# Mutating a minibinder against BcsD

Our target was the cellulose biosynthesis protein BcsD from Salinicola lusitanus.

Target sequence: MKSIDEHDRLSLDYFTRRHCSRQWRTFLKVLASEMQSSAGKEESARFMRHVGRHLASEYPLDAPATLGDLEAQINARLDSMDWGWCTLNASDDHLAIEHVAYPVAVDTVEDPVAGEAWTRTISALLEGLYKHWLDGEGGDAPIAYRHGEPGRYLAFRYGGS

Starting minibinder: MKRKSAKERNEEIRERLIKIRKRVEDDDDADDSAKKFFRFLFKAFVLLNKIFPDDLFLAFSIMELFIDYFVERFGFDDDDD

Structure prediction before any mutation:
Amino acid sequence: MKSIDEHDRLSLDYFTRRHCSRQWRTFLKVLASEMQSSAGKEESARFMRHVGRHLASEYPLDAPATLGDLEAQINARLDSMDWGWCTLNASDDHLAIEHVAYPVAVDTVEDPVAGEAWTRTISALLEGLYKHWLDGEGGDAPIAYRHGEPGRYLAFRYGGS
Amino acid sequence: MKRKSAKERNEEIRERLIKIRKRVEDDDDADDSAKKFFRFLFKAFVLLNKIFPDDLFLAFSIMELFIDYFVERFGFDDDDD
Repeated sequence: MKSIDEHDRLSLDYFTRRHCSRQWRTFLKVLASEMQSSAGKEESARFMRHVGRHLASEYPLDAPATLGDLEAQINARLDSMDWGWCTLNASDDHLAIEHVAYPVAVDTVEDPVAGEAWTRTISALLEGLYKHWLDGEGGDAPIAYRHGEPGRYLAFRYGGS
Repeated sequence: MKRKSAKERNEEIRERLIKIRKRVEDDDDADDSAKKFFRFLFKAFVLLNKIFPDDLFLAFSIMELFIDYFVERFGFDDDDD
């Protein structure tokens, strides 16, 4: 008998597969794995941050006045791409970003190695995406992926050290 | 001026990659990261043509972005003209 948590995980995996076509999932899975095995993790992350910056420039923000307006504008752009949503939480010296329902090309349970490569790929892309948007609002600070639950959310820190 | 087909543009990408491969292989001083990233680029081109055989316009568009990044990042410009 499957646990309720396992049943929920299976349902989520099913919907995730249906959100992205088989052609795109196949390409993205192999791309993430081959990029990292060929170019290494550091160069791969640099490339994906570049892609994220480019993507953000196609979806510019409109002079948000408050943290709530910033979050709403970012979420409008993410929604237009079907890329989930974020929450922003300001702290004394940094902005904490939690991105929920990010694009999942690889089922981490079925393929842990390729899933880990995908998580590195998408987190680097999101680092570039958020850094471009936030720098454009005057931040000019470093960003870093901090932690996450694969297939559910990824957490980033903008600013601080 | 004649518009190029997606097939013709895809062949131009292939020839660009072959030319860059020769430059990377002939340059004994080439950065190891550049050689490794180029191997990825060539695999990506092959993969795109295999997975998206009915959409060469997409494949060529993606590869132009990737190659332009590579050329700028590592300084392997094509010949002028």

Every structure and binding effect described here was computed, not measured.

## K36I

We began in the binder's second helix, where isoleucine replaced Lys36, a residue that only grazed the target's Ser38 and Ala39. The mutation was predicted to be very harmful. The binder could no longer be placed reliably, so perhaps the lysine's charge or reach mattered more than its faint contacts suggested.

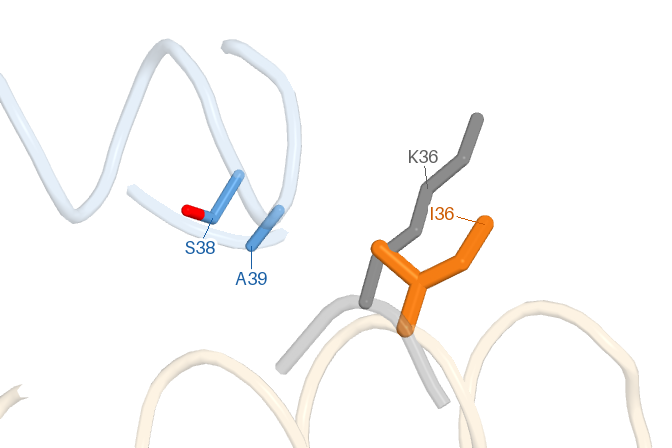
K36I beside target Ser38 and Ala39, with the old side chain in gray, the new one in orange and target residues in blue. Only one of the repeated predictions is pictured each time, with dashes for its possible hydrogen bonds; the description keeps to bonds found in a majority of the models.

## Y69W

In the third helix, binder Tyr69 hydrogen-bonded to target Glu43 and lay against Phe47 and His50. Tryptophan here was predicted to be harmful. No dependable complex emerged; the larger ring may have fitted poorly, and it lacked the tyrosine's hydroxyl.

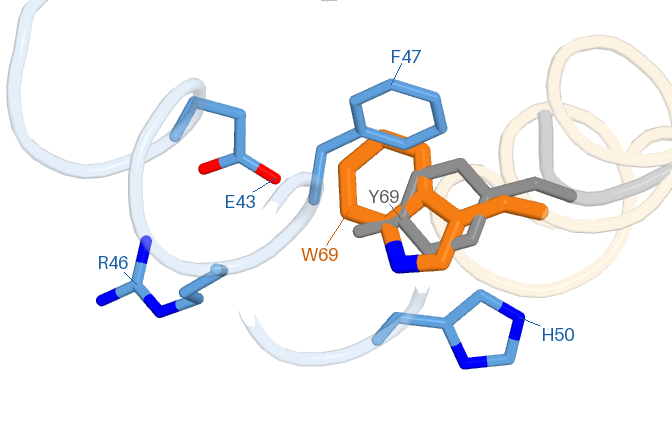
Y69W with target Glu43, Arg46, Phe47 and His50.

## F40Y

Back in the second helix, binder Phe40 rested on target Leu31, Glu34 and Met35. Tyrosine added just a hydroxyl, and was predicted to be very harmful. The binding arrangement became uncertain, plausibly because burying a polar group against leucine and methionine is costly.

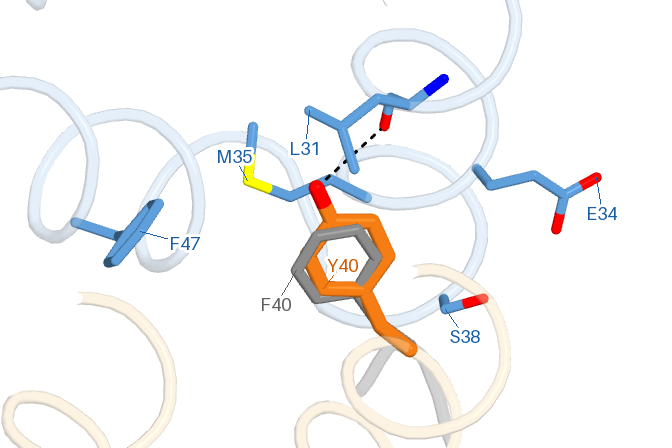
F40Y among target Leu31, Glu34, Met35, Ser38 and Phe47.

## F40R

Another variant gave that same position, facing target Leu31, Glu34 and Met35, an arginine. The prediction was strongly harmful, with no convincing complex. You might have imagined a salt bridge to Glu34, but both replacements suggested that this patch preferred a nonpolar ring.

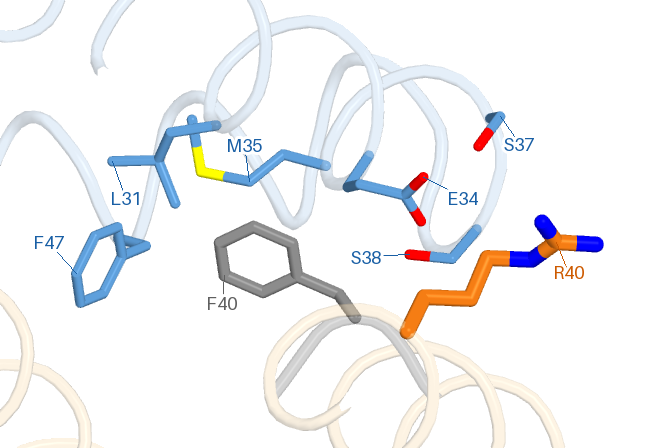
F40R among target Leu31, Glu34, Met35, Ser37, Ser38 and Phe47.

## F66Y

Binder Phe66, in the third helix, leaned on target Leu31 and Phe47. Changing it to tyrosine was predicted to be harmful. The binder's placement was unclear, and the likely reason was again a hydroxyl in greasy surroundings.

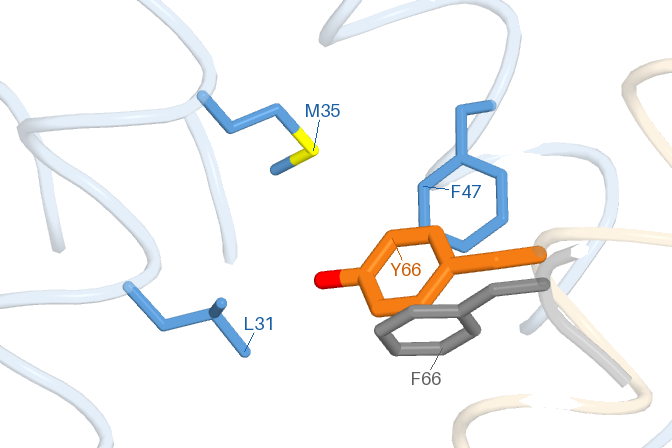
F66Y near target Leu31, Met35 and Phe47.

## L47P

Next, proline replaced binder Leu47, which touched target Phe27 and Val30 from the second helix. This was computed to be severely harmful, leaving no trustworthy bound structure. Proline cannot donate a backbone hydrogen bond, so it probably disturbed the helix as well as the packing.

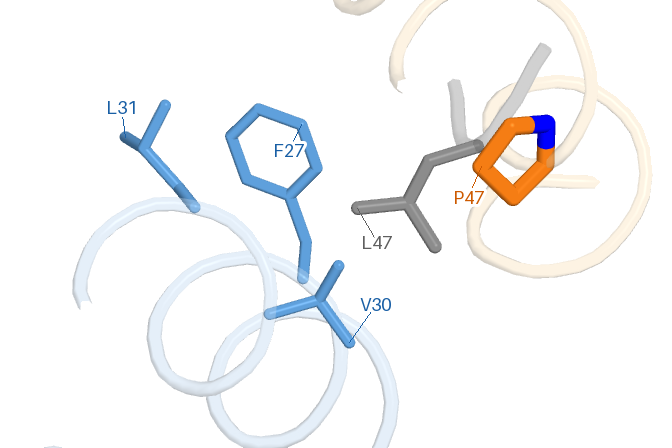
L47P with target Phe27, Val30 and Leu31.

## K36R

With the starting sequence still our working design, arginine replaced binder Lys36, at the fringe of target Ser38 and Ala39. The mutation was predicted to be helpful, and it entered the working design. Arg36 settled against Ser38 and hydrogen-bonded to its backbone. Arginine apparently offered a better-placed donor while preserving the positive charge that isoleucine had removed.

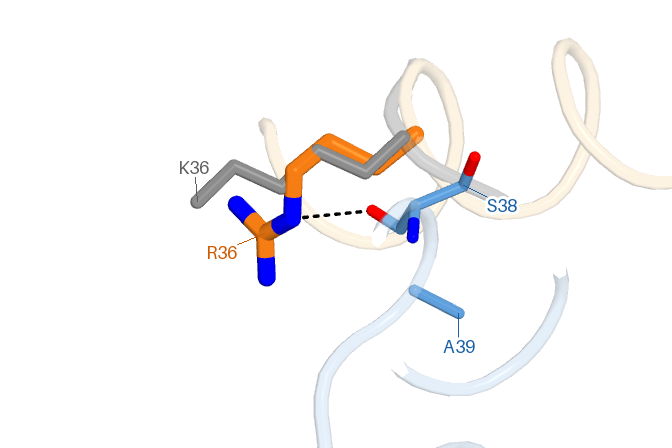
K36R beside target Ser38 and Ala39.

## F74K

Binder Phe74, in the third helix, only brushed target Glu43 in the working design. Lysine in its place was predicted to be very harmful. No reliable complex formed, and so faint a contact did not explain why. The ring may have supported the binder's own fold.

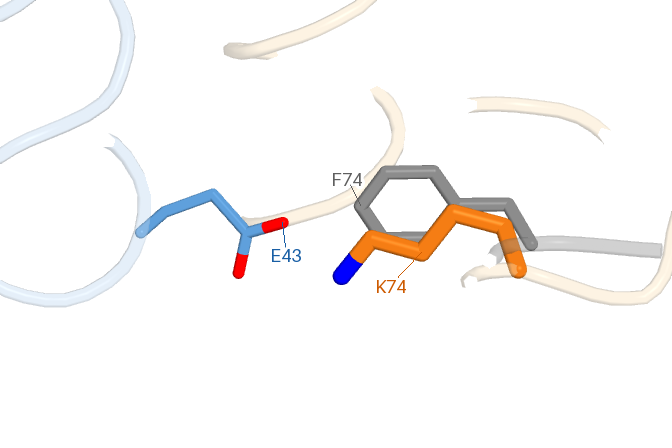
F74K beside target Glu43.

## I62M

Methionine then replaced binder Ile62, a third-helix residue resting on target Trp24. The change was predicted to be harmless, with essentially no gain, so the working design kept isoleucine. Met62 held on to Trp24 and also reached target Phe27. Its greater flexibility may have offset the added contact.

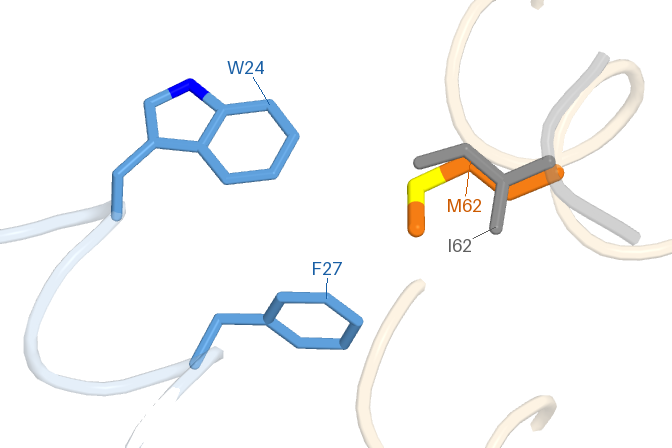
I62M with target Trp24 and Phe27.

## R73D

Binder Arg73, in the third helix, formed a salt bridge with target Glu43 while lying against the similarly charged Arg46. Reversing its charge with aspartate was predicted to be highly harmful, and the binder found no well-defined position. Losing the bridge and repelling Glu43 probably outweighed any attraction to Arg46.

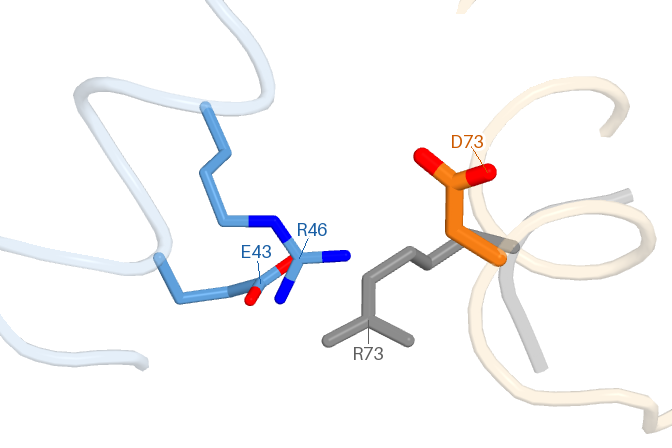
R73D with target Glu43 and Arg46.

## F37W

In the second helix, binder Phe37 sat against target Ala39 and Phe47. Tryptophan there was predicted to be very harmful. It kept both partners and added target Met35 and Glu43, while binder Ile62 and Leu65 gained contacts with target Phe27 and Phe47, respectively. But binder Ile51 lost its packing and backbone hydrogen bond with target Gln23. The bulkier ring seemed to shift the binder at the expense of a distant anchor.

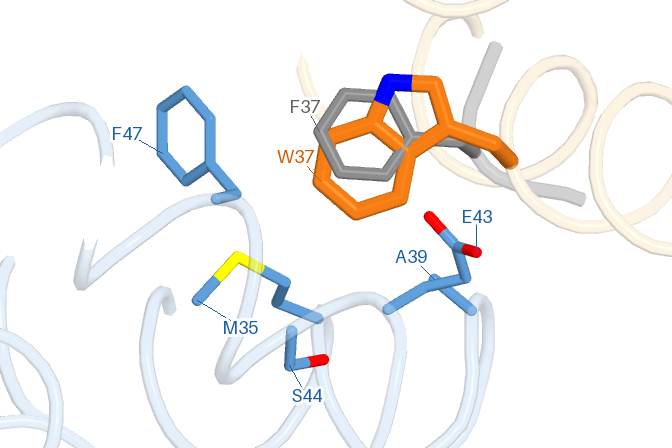
F37W among target Met35, Ala39, Glu43, Ser44 and Phe47.

## A44M

Binder Ala44, also in the second helix, scarcely reached target Leu31. Lengthening it to methionine came out as harmful in the prediction. Met44 pressed on target Leu31 and Glu34, so lost contacts were not the explanation; perhaps the space suited a small residue.

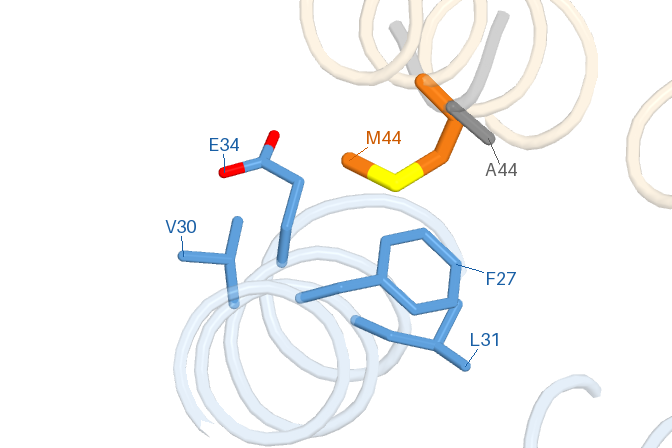
A44M with target Phe27, Val30, Leu31 and Glu34.

## R36E

What about glutamate in place of binder Arg36, which touched target Ser38 and bonded to its backbone? This was predicted to be very harmful, with no credible bound arrangement. Glutamate could not donate that hydrogen bond, and together the variants here pointed to a need for a long, positive side chain.

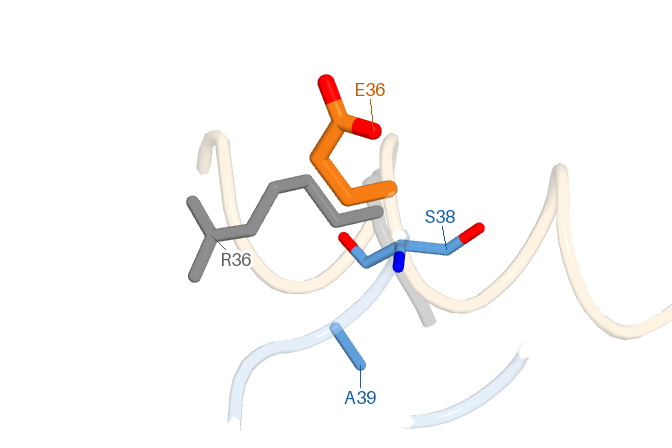
R36E beside target Ser38 and Ala39.

## L47I

Binder Leu47, lying on target Phe27 and Val30, next became its isomer, isoleucine. The swap was predicted to be harmful. Ile47 retained Val30 but lost Phe27, suggesting that branching nearer the backbone gave a poorer fit despite similar hydrophobicity.

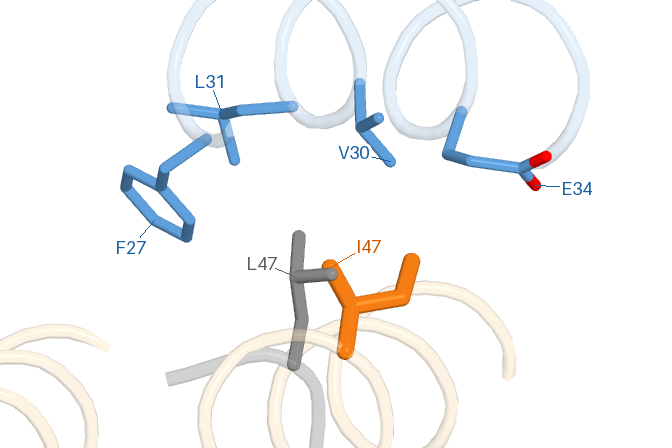
L47I with target Phe27, Val30, Leu31 and Glu34.

## I62P

Proline took the place of binder Ile62, the third-helix neighbor of target Trp24. The computed effect was severely harmful, and the complex was left unresolved. Since methionine had been tolerated, a disrupted helix was the likeliest cause.

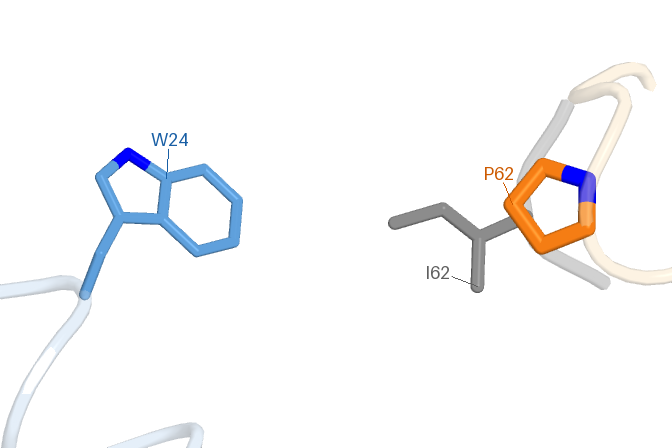
I62P beside target Trp24.

## L47F

We returned to binder Leu47 and its partners, target Phe27 and Val30, this time with phenylalanine. The variant was predicted to be harmful. The ring kept both contacts and binder Leu65 reached target Val51, but binder Ile51 no longer packed against target Gln23 and Thr26. Extra bulk may have displaced that neighbor; leucine's particular shape seemed to suit the site.

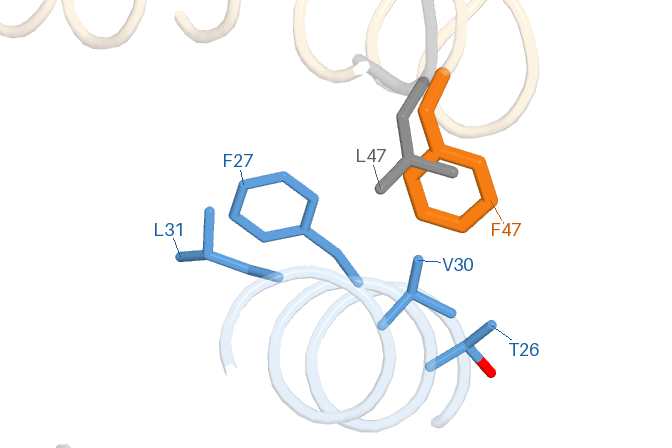
L47F with target Thr26, Phe27, Val30 and Leu31.

## I51F

At the end of the second helix, binder Ile51 touched target Gln23, Thr26 and Phe27 and made a backbone hydrogen bond to Gln23. Phenylalanine here was predicted to be helpful, and joined K36R in the working design.

Phe51 kept the hydrogen bond and stayed against Thr26 and Phe27, though it stopped packing against Gln23. Elsewhere, binder Leu47 gained target Leu31, while binder Lys43 and Phe66 lost packing with target Glu34 and Leu31, respectively. These mixed changes gave no clear explanation, although an aromatic ring may have suited Phe27 better.

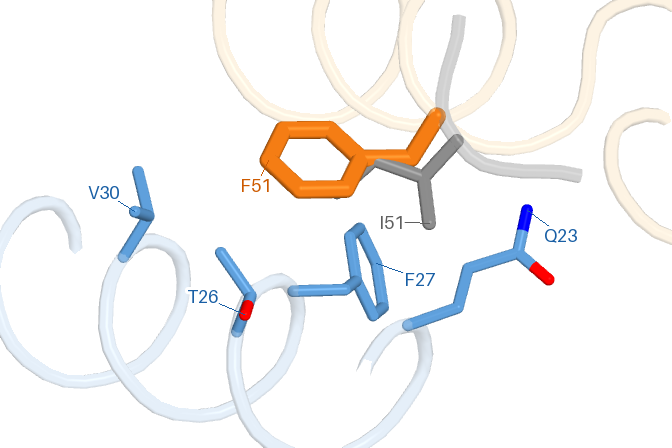
I51F with target Gln23, Thr26, Phe27 and Val30.

## L65Y

Binder Leu65, in the third helix, had no consistent contact with the target. Mutating it to tyrosine was predicted to be helpful, and the working design took it up. Tyr65 lay against target His50 and His54 and hydrogen-bonded to both. Here a hydroxyl had polar partners, which probably let the ring extend the interface.

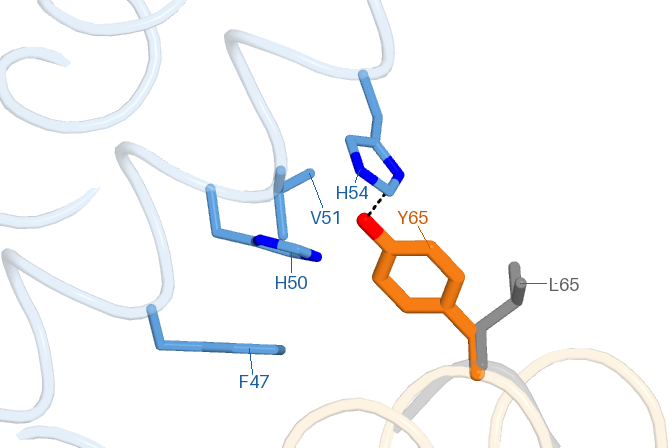
L65Y with target Phe47, His50, Val51 and His54.

## K36R+I51F+L65Y

The best design overall carried K36R+I51F+L65Y. Together, these mutations were predicted to be very helpful relative to the start, and the interface was modelled with confidence.

Final sequence: MKRKSAKERNEEIRERLIKIRKRVEDDDDADDSAKRFFRFLFKAFVLLNKFFPDDLFLAFSIMEYFIDYFVERFGFDDDDD

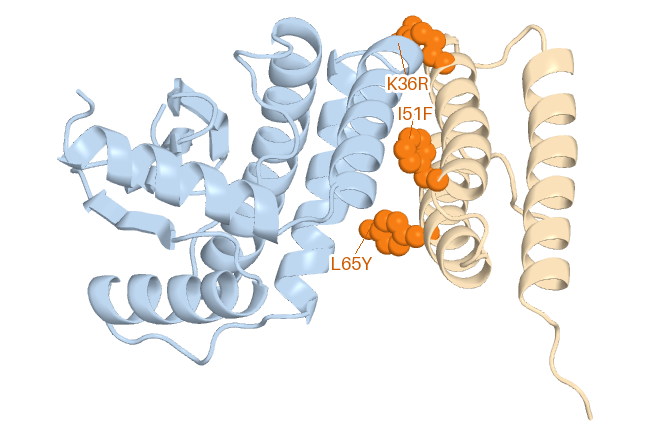
The whole final complex, with the target in pale blue, the binder in pale orange and the side chains changed by K36R+I51F+L65Y as orange spheres.

So what did BcsD want from a binder? The predictions favored a closely fitted nonpolar center: binder Phe37 and Phe66 on target Phe47, binder Phe40 on target Leu31 and Met35, and binder Leu47 on target Val30 and Leu31. Binder Leu48, Phe51, Phe52 and Leu58 covered the target's aromatic Trp24 and Phe27 patch, with the backbone at position 51 anchored to target Gln23.

Around that center, they favored polar groups with partners: binder Tyr65 at the target's His50 and His54, and binder Lys43 and Arg73 bridging to target Glu34 and Glu43, respectively. Arginine fared best at binder position 36, although its Ser38 contact was not evident in the final model, where Lys43 bonded to that serine.

The predictions argued against proline in the binder's contact helices, polar groups at 40 and 66, loss of positive charge at 36 or 73, lysine at 74, isoleucine at 47, and extra bulk at 37, 44, 47 or 69. They favored larger aromatic side chains at 51 and 65, toward the ends of the target's binding surface.